# Antibody Fv variants against a Pseudomonadota tail protein

The target was a tail protein from Pseudomonadota: MASTYITATGDALDLICLRAYGVQAGAVAQVLEANPEIADIAHRLPAGVEIILPDLAVQDQARQPVRLWD

The starting Fv, numbered sequentially along each chain: VH: EVQLVESGGGLVKPGGSLRLSCAASGFTFSDHWMHWVRQTPEKRLEWVATINKDGNDKYFPDSVKGRFTISRDNAKNSLYLQMNSLRAEDTAVYYCARQAASTSSEFGIYIDVWGQGTTVTVSS VL: DIVMTQTPLSLSVTPGQPASISCKSSQRLTLSKRYTFLNWYLQKPGQSPQLLIYYASNRASGVPDRFSGSGSGTDFTLKISRVEAEDVGVYYCMQTWDFPRTFGGGTKVEIK

Computed backbone of the complex, before any changes:
């Protein structure tokens, strides 16, 4: 389910994505697809911009450790 | 035609309250952030309040925070400003203002339409 | 708060001559080629303000091409190439980078 984030002054999209999704490959690219109008200022946004945060179809992050010890 | 029509202005004593209304027509009201901007007798423009599309996020300058409340009724195409604990420095013409809608090619964070204004005078 | 400083306070122009109005901000407003968070408004006598220029250089719909906006960073200019009688009024710049949104003090343009 998609949600909406409203920016604070100076927000960067990579940090917005980190807070919203955690560490997920491809998150910034998918959010830019949903918000193409901000692409050239994604590194430093004004206050009061609505950012659509879609449900991600992100690639699995290979090499995340999985511990299976019982 | 796109129109914003303010009402509810008048003369009020310091410490009093007043509620302003703005009737919107000619556009999809719920697609736009809305603002109140006031113009002092000295002709200075001062931003007073902002509300997002669904009314859940509201913004105010320190000069009115805690005294003024902004609200909207998207079913009635109406914007409101509740002004409490009024002071002489709140004397102004109050404008309802529309923010440009964002598109897929360009987001809008600028006022593109202003109402006619309603006059508020706070005087002993 | 971002302080917006307009000069001059007033300007008296012979009809058909150019006019130029300066707006300076206390913080940088240019973030990309298409986004400078600086807008210009005209308030004609007895009317409410109207949008002239958005994002520093884009003319709003219906605004004559004799109006142009320019500038970047913190220094912005509104130019009227040939002032006409209908251009009389007070011009304001406004920033939308940060809250609170702030306006310049205005520049009154008159015909002499």
């Amino acid at each position: 389910m998609a949600s909406t984030y409203i920016t604070a002054t100076g927000d960067a999209l990579d940090l917005i994505c980190l807070r919203a999704y955690g560490v997920q490959a491809g998150a910034v690219a998918q959010v830019l697809e949903a918000n193409p109008e901000i692409a050239d200022i994604a590194h430093r946004l004004p206050a009061g911009v609505e950012i659509i945060l879609p449900d991600l179809a992100v690639q699995d992050q290979a090499r995340q450790p999985v511990r299976l010890w019982d | 035609e796109v129109q914003l029509v303010e009402s509810g202005g008048g003369l009020v004593k310091p410490g009093g309250s007043l509620r302003l209304s703005c009737a919107a027509s000619g556009f999809t009201f719920s697609d736009h952030w809305m603002h109140w901007v006031r113009q002092t007798p000295e002709k200075r423009l001062e931003w007073v309040a902002t509300i997002n599309k669904d009314g859940n996020d509201k913004y105010f300058p320190d000069s009115v925070k805690g005294r003024f409340t902004i609200s909207r009724d998207n079913a009635k195409n109406s914007l409101y400003l509740q002004m409490n604990s009024l002071r002489a420095e709140d004397t102004a013409v109050y404008y309802c203002a529309r923010q440009a809608a964002s598109t897929s090619s360009e987001f809008g964070i600028y006022i593109d339409v202003w109402g006619q204004g309603t006059t508020v005078t706070v005087s002993s | 708060d971002i302080v917006m400083t307009q000069t001059p306070l007033s300007l008296s122009v012979t009809p058909g001559q150019p006019a130029s109005i300066s707006c300076k901000s206390s913080q940088r407003l240019t973030l990309s080629k298409r986004y400078t968070f600086l807008n210009w408004y005209l308030q004609k006598p007895g009317q409410s303000p109207q949008l002239l220029i958005y994002y520093a250089s884009n003319r709003a719909s219906g605004v004559p091409d004799r109006f142009s906006g320019s500038g970047s960073g913190t220094d912005f200019t509104l130019k009227i190439s040939r002032v006409e009688a209908e251009d009389v009024g007070v011009y304001y710049c406004m920033q939308t980078w940060d809250f609170p949104r702030t306006f310049g003090g205005g520049t009154k343009v008159e015909i002499k």

All structures and binding effects here were predicted from computer-generated interfaces, not measured.

## Design 1: VH F107K and VL S32Y

All told, the VH F107K and VL S32Y variant was predicted to bind the target far more weakly than the start. VH F107 had rested against target E37, I38, I41, P46 and V49, a mostly hydrophobic patch, while VL S32 had hydrogen-bonded to target D40. The variant could not be placed reliably. A charge in that patch or a bulky ring beside D40 could each have been costly.

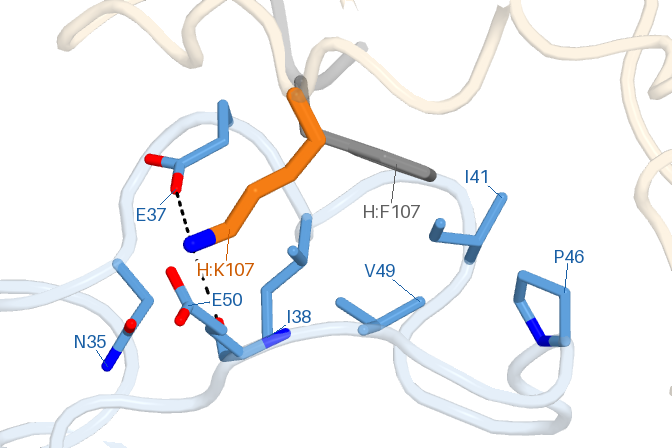
VH F107K near target E37, I38, I41, P46 and V49, with the old side chain gray, the new one orange and target residues blue. The close-ups each come from a single predicted structure, whose polar contacts are dashed; the discussion ignores those that don't recur across predictions.

## Design 2: VH K53Y and VL F37Y

VH K53Y with VL F37Y appeared highly detrimental to predicted binding. VH K53 had formed a salt bridge with target E50, and VL F37 had leaned on target P46. No dependable pose emerged. Tyrosine cannot replace lysine's charge, but this pairing could not apportion the blame.

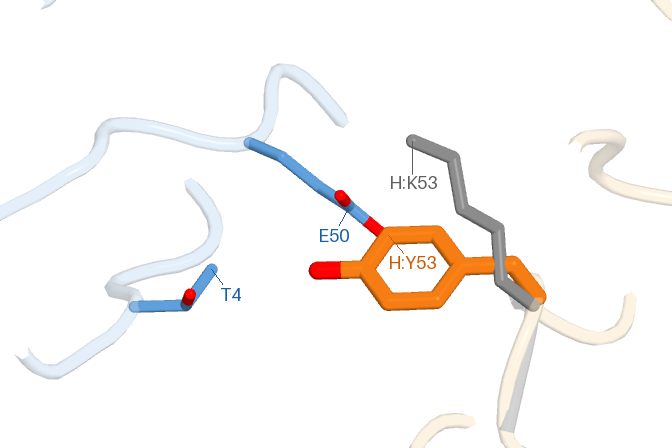
VH K53Y, laid onto the earlier design's pose, with target T4 and E50.

## Design 3: VL S32N and VL R34M

With VL S32N and R34M, modelled binding suffered. VL R34 had made a salt bridge to target D40 and a hydrogen bond to the backbone of target E37, whereas uncharged methionine only grazed D40. VL N32 still hydrogen-bonded to D40, at its backbone, but VL Y35 lost its bond to E37. The thinner polar network probably outweighed the packing gained elsewhere.

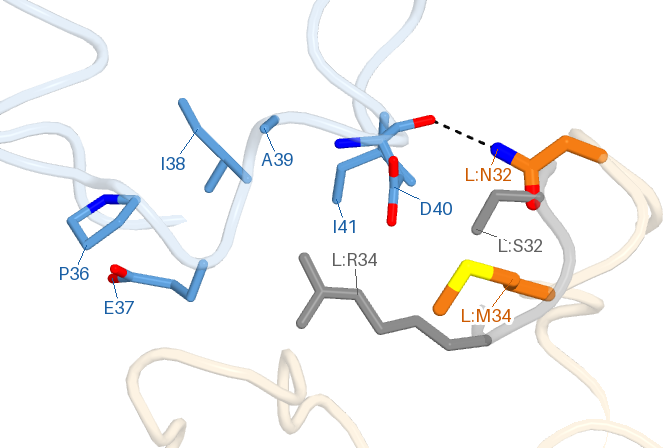
VL S32N and R34M beside target residues P36 through I41.

## Design 4: VH W33H

The VH W33H variant was computed to bind much more weakly. Tryptophan had covered target I6, G48 and E50, all in strands, and hydrogen-bonded to E50. Histidine merely brushed E50, and VH F107 and I109 slipped away from target P46. The smaller ring seemed unable to span this surface.

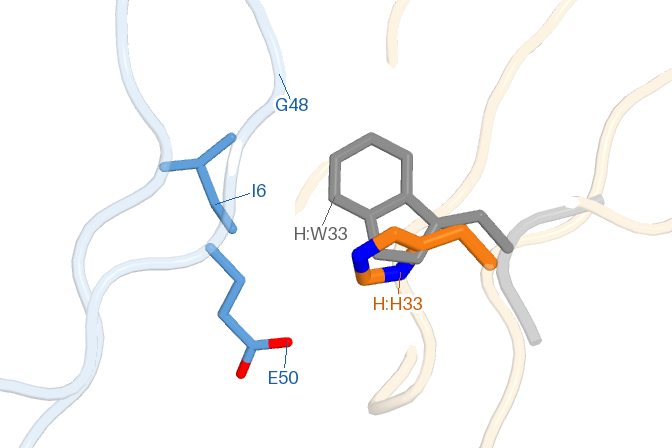
VH W33H with target I6, G48 and E50.

## Design 5: VH K53R and VL F99Y

VH K53R with VL F99Y appeared detrimental to predicted binding. Arginine kept the salt bridge to target E50 without lysine's close packing, and tyrosine sat against target A47 as phenylalanine had. These modest differences did not clearly explain the decline.

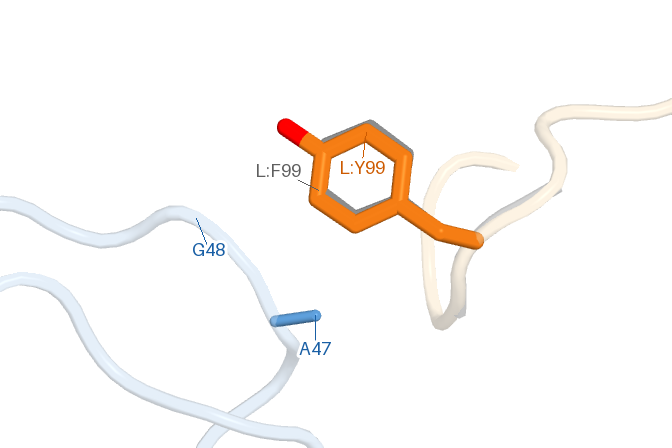
VL F99Y with target A47 and G48.

## Design 6: VH W33N

With VH W33N, expected binding suffered badly. The variant had no trustworthy placement, so its contacts were unknown. Asparagine can donate a hydrogen bond, but it lacks the broad face that tryptophan had laid across target I6, G48 and E50, again suggesting that coverage mattered.

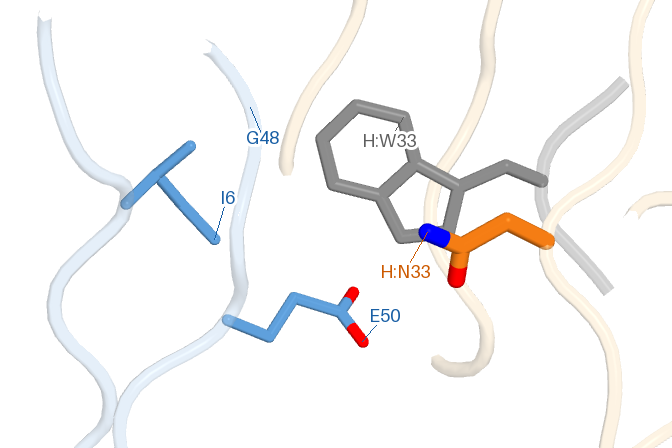
VH W33N beside target I6, G48 and E50.

## Design 7: VH K53N

Overall, the VH K53N variant was predicted to bind far more weakly. Its pose was uncertain, but this time the position had changed alone. Short, neutral asparagine cannot form a salt bridge with target E50, which made the lost charge pairing a likely cause.

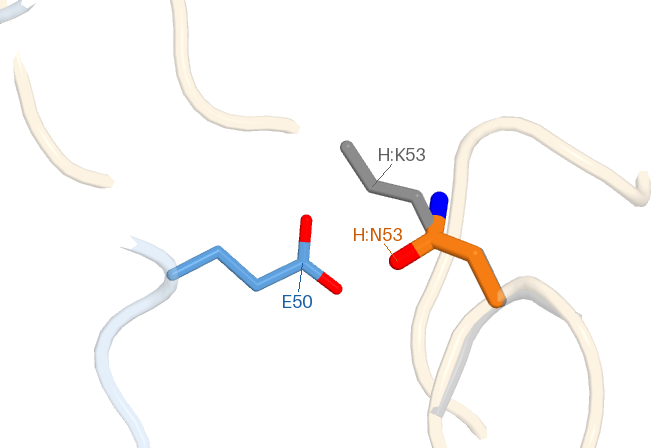
VH K53N, laid onto the earlier design's pose, with target E50.

## Design 8: VH S105K

VH S105K appeared beneficial to modelled binding. Both serine and lysine at this CDR-H3 position only skimmed target E37, so direct contacts did not explain the gain. Longer-range attraction between lysine and the acidic E37 was one possibility. This became the best design so far, and S105K was carried forward.

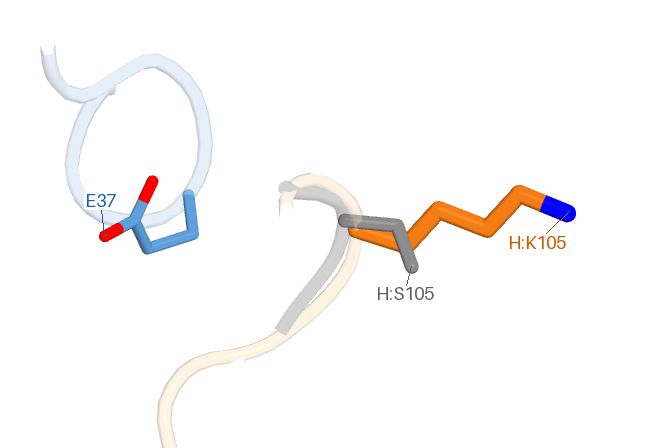
VH S105K with target E37.

## Design 9: VH W33Y

With VH W33Y, predicted binding suffered greatly relative to the best design so far. Tyrosine hydrogen-bonded to the backbone of target G48 but reproduced neither tryptophan's packing nor its bond to target E50. VH N52 also lost touch with target I6. Being aromatic was apparently not enough without the larger, fused ring.

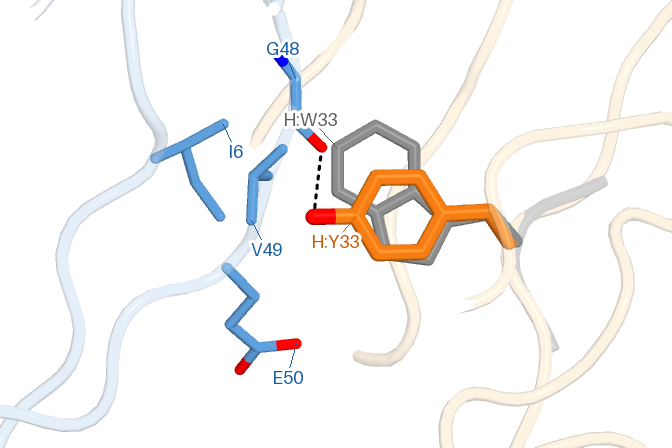
VH W33Y with target I6, G48, V49 and E50.

## Design 10: VL S32K

All told, the VL S32K variant was expected to bind much more weakly. Lysine lay against target D40 and I41, but lost serine's hydrogen bond to D40 and formed no salt bridge. Nearby, VL R34 lost its bond to target E37, and VL Y35 its contact with D40. A long side chain may have unsettled CDR-L1 despite its complementary charge.

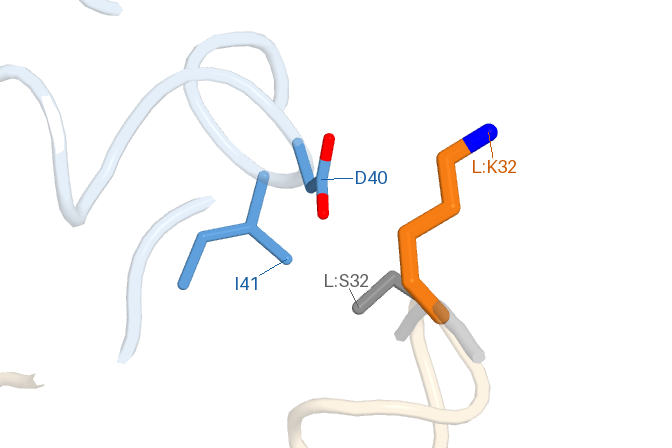
VL S32K with target D40 and I41.

## Design 11: VH K105N and VL R101I

VH K105N with VL R101I appeared strongly detrimental to computed binding. No reliable complex was obtained. Isoleucine's side chain cannot make the hydrogen bond that VL R101 had donated to the backbone of target A47, and asparagine removed the favorable lysine near target E37. Either swap could have contributed.

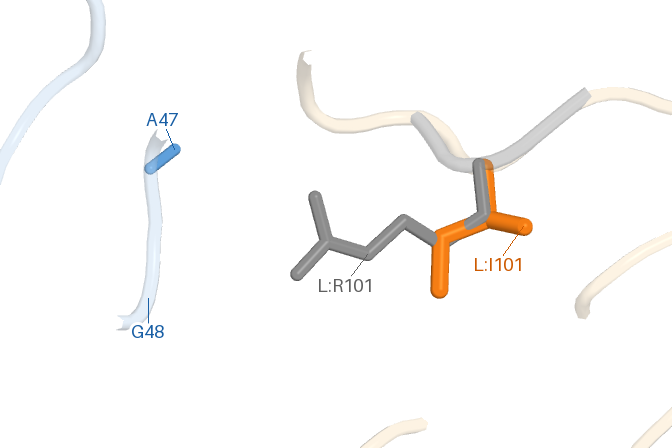
VL R101I, laid onto the earlier design's pose, with target A47 and G48.

## Design 12: VH T103D and VL D98R

With VH T103D and VL D98R, modelled binding suffered severely. VH T103 had lightly touched target E37, and VL D98 had hydrogen-bonded to target T9. The new pose was unresolved, leaving only conjecture: aspartate might have repelled E37, while arginine might have fitted poorly against T9.

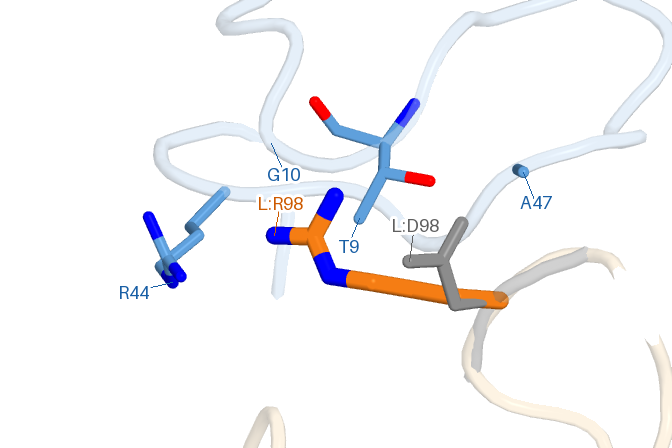
VL D98R, laid onto the earlier design's pose, with target T9, G10, R44 and A47.

## Design 13: VL R34G

The VL R34G variant was predicted to bind far more weakly. Glycine made no lasting target contact, giving up the salt bridge to target D40 and the backbone hydrogen bond at target E37. VL S32 also lost its bond to D40. New contacts elsewhere did not compensate, suggesting that arginine anchored this polar cluster.

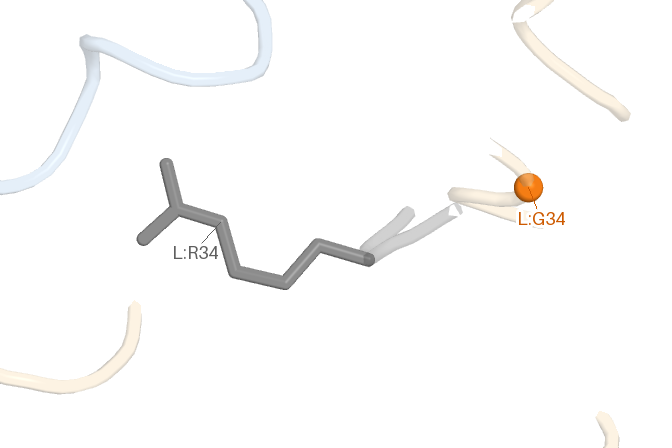
VL R34G, with the old binder laid onto the new pose and no target residue close enough to draw.

## Design 14: VH I109L

VH I109L appeared beneficial to predicted binding. Isoleucine had contacted target P46 in the start, but in the best design so far it only grazed target A47, G48 and V49. Leucine settled against P46, and VL F99 gained contact with G48. Moving the side chain's branch point outward may have improved the fit. This became the best design so far, carrying both S105K and I109L.

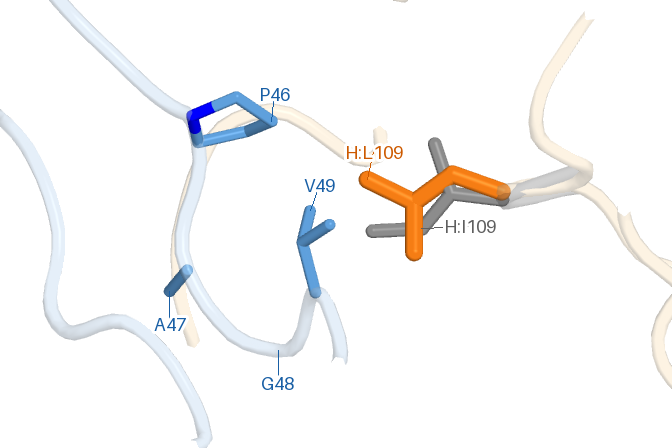
VH I109L with target P46, A47, G48 and V49.

## Design 15: VL Y35I

With VL Y35I, computed binding suffered heavily. Isoleucine retained contact with target I41 but lost tyrosine's contact with target D40 and its hydrogen bond to the backbone of target E37. Despite some gains elsewhere, VH N52 and D57 also parted from target I6. The position seemed to need tyrosine's reach and hydroxyl.

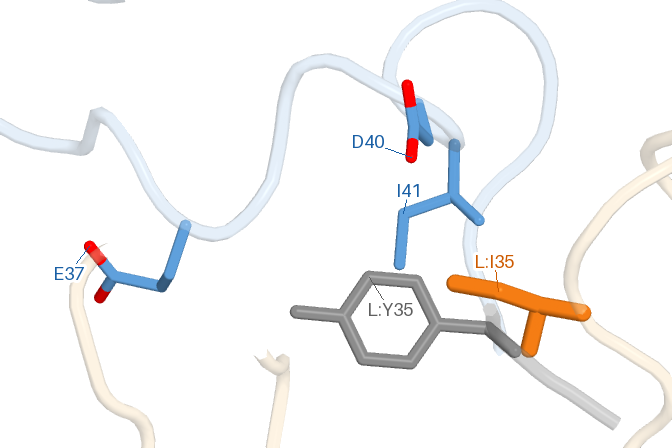
VL Y35I with target E37, D40 and I41.

## Design 16: VH K58P and VH F107I

All told, the VH K58P and F107I variant was predicted to bind more strongly. Neither residue at VH 58 touched the target consistently. VH I107 retained only target E37 and V49 from phenylalanine's wider footprint, so contacts did not explain the gain. Proline might have stiffened CDR-H2, or isoleucine might have fitted more comfortably, but neither was tested alone. Both swaps were kept.

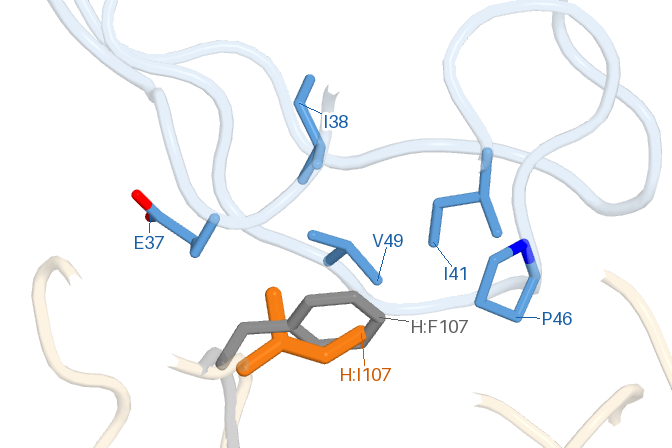
VH F107I with target E37, I38, I41, P46 and V49.

## VH K58P, S105K, F107I and I109L together

Design 16 ranked best overall, with predicted binding far better than the start's and a confidently modelled interface. Its VL was unchanged.

Its sequence: VH: EVQLVESGGGLVKPGGSLRLSCAASGFTFSDHWMHWVRQTPEKRLEWVATINKDGNDPYFPDSVKGRFTISRDNAKNSLYLQMNSLRAEDTAVYYCARQAASTSKEIGLYIDVWGQGTTVTVSS VL: DIVMTQTPLSLSVTPGQPASISCKSSQRLTLSKRYTFLNWYLQKPGQSPQLLIYYASNRASGVPDRFSGSGSGTDFTLKISRVEAEDVGVYYCMQTWDFPRTFGGGTKVEIK

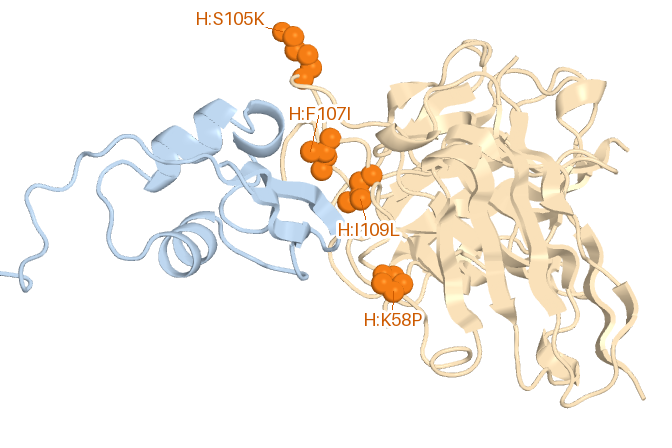
The whole final complex, with the target pale blue, the binder pale orange and side chains that differ from the start as orange spheres.

## What this target wants from a binder

Against the target's strand residues I6, G48 and E50, the predictions favored a broad tryptophan at VH 33 and a salt-bridging lysine at VH 53. Around target E37 and D40, they favored a polar cluster of small VL S32, positive VL R34 and hydroxyl-bearing VL Y35.

In CDR-H3, they favored lysine at VH 105 near target E37, leucine at VH 109 against target P46, and a hydrophobic residue at VH 107, where isoleucine was tested only alongside VH P58. In CDR-L3, VL W97, D98 and R101 held the target loops around T9 and A47 through packing and hydrogen bonds, though none was swapped alone.

The predictions argued against shrinking VH W33, removing the charge at VH K53 or VL R34, lengthening VL S32, and trading VL Y35 for a shorter, purely hydrophobic side chain.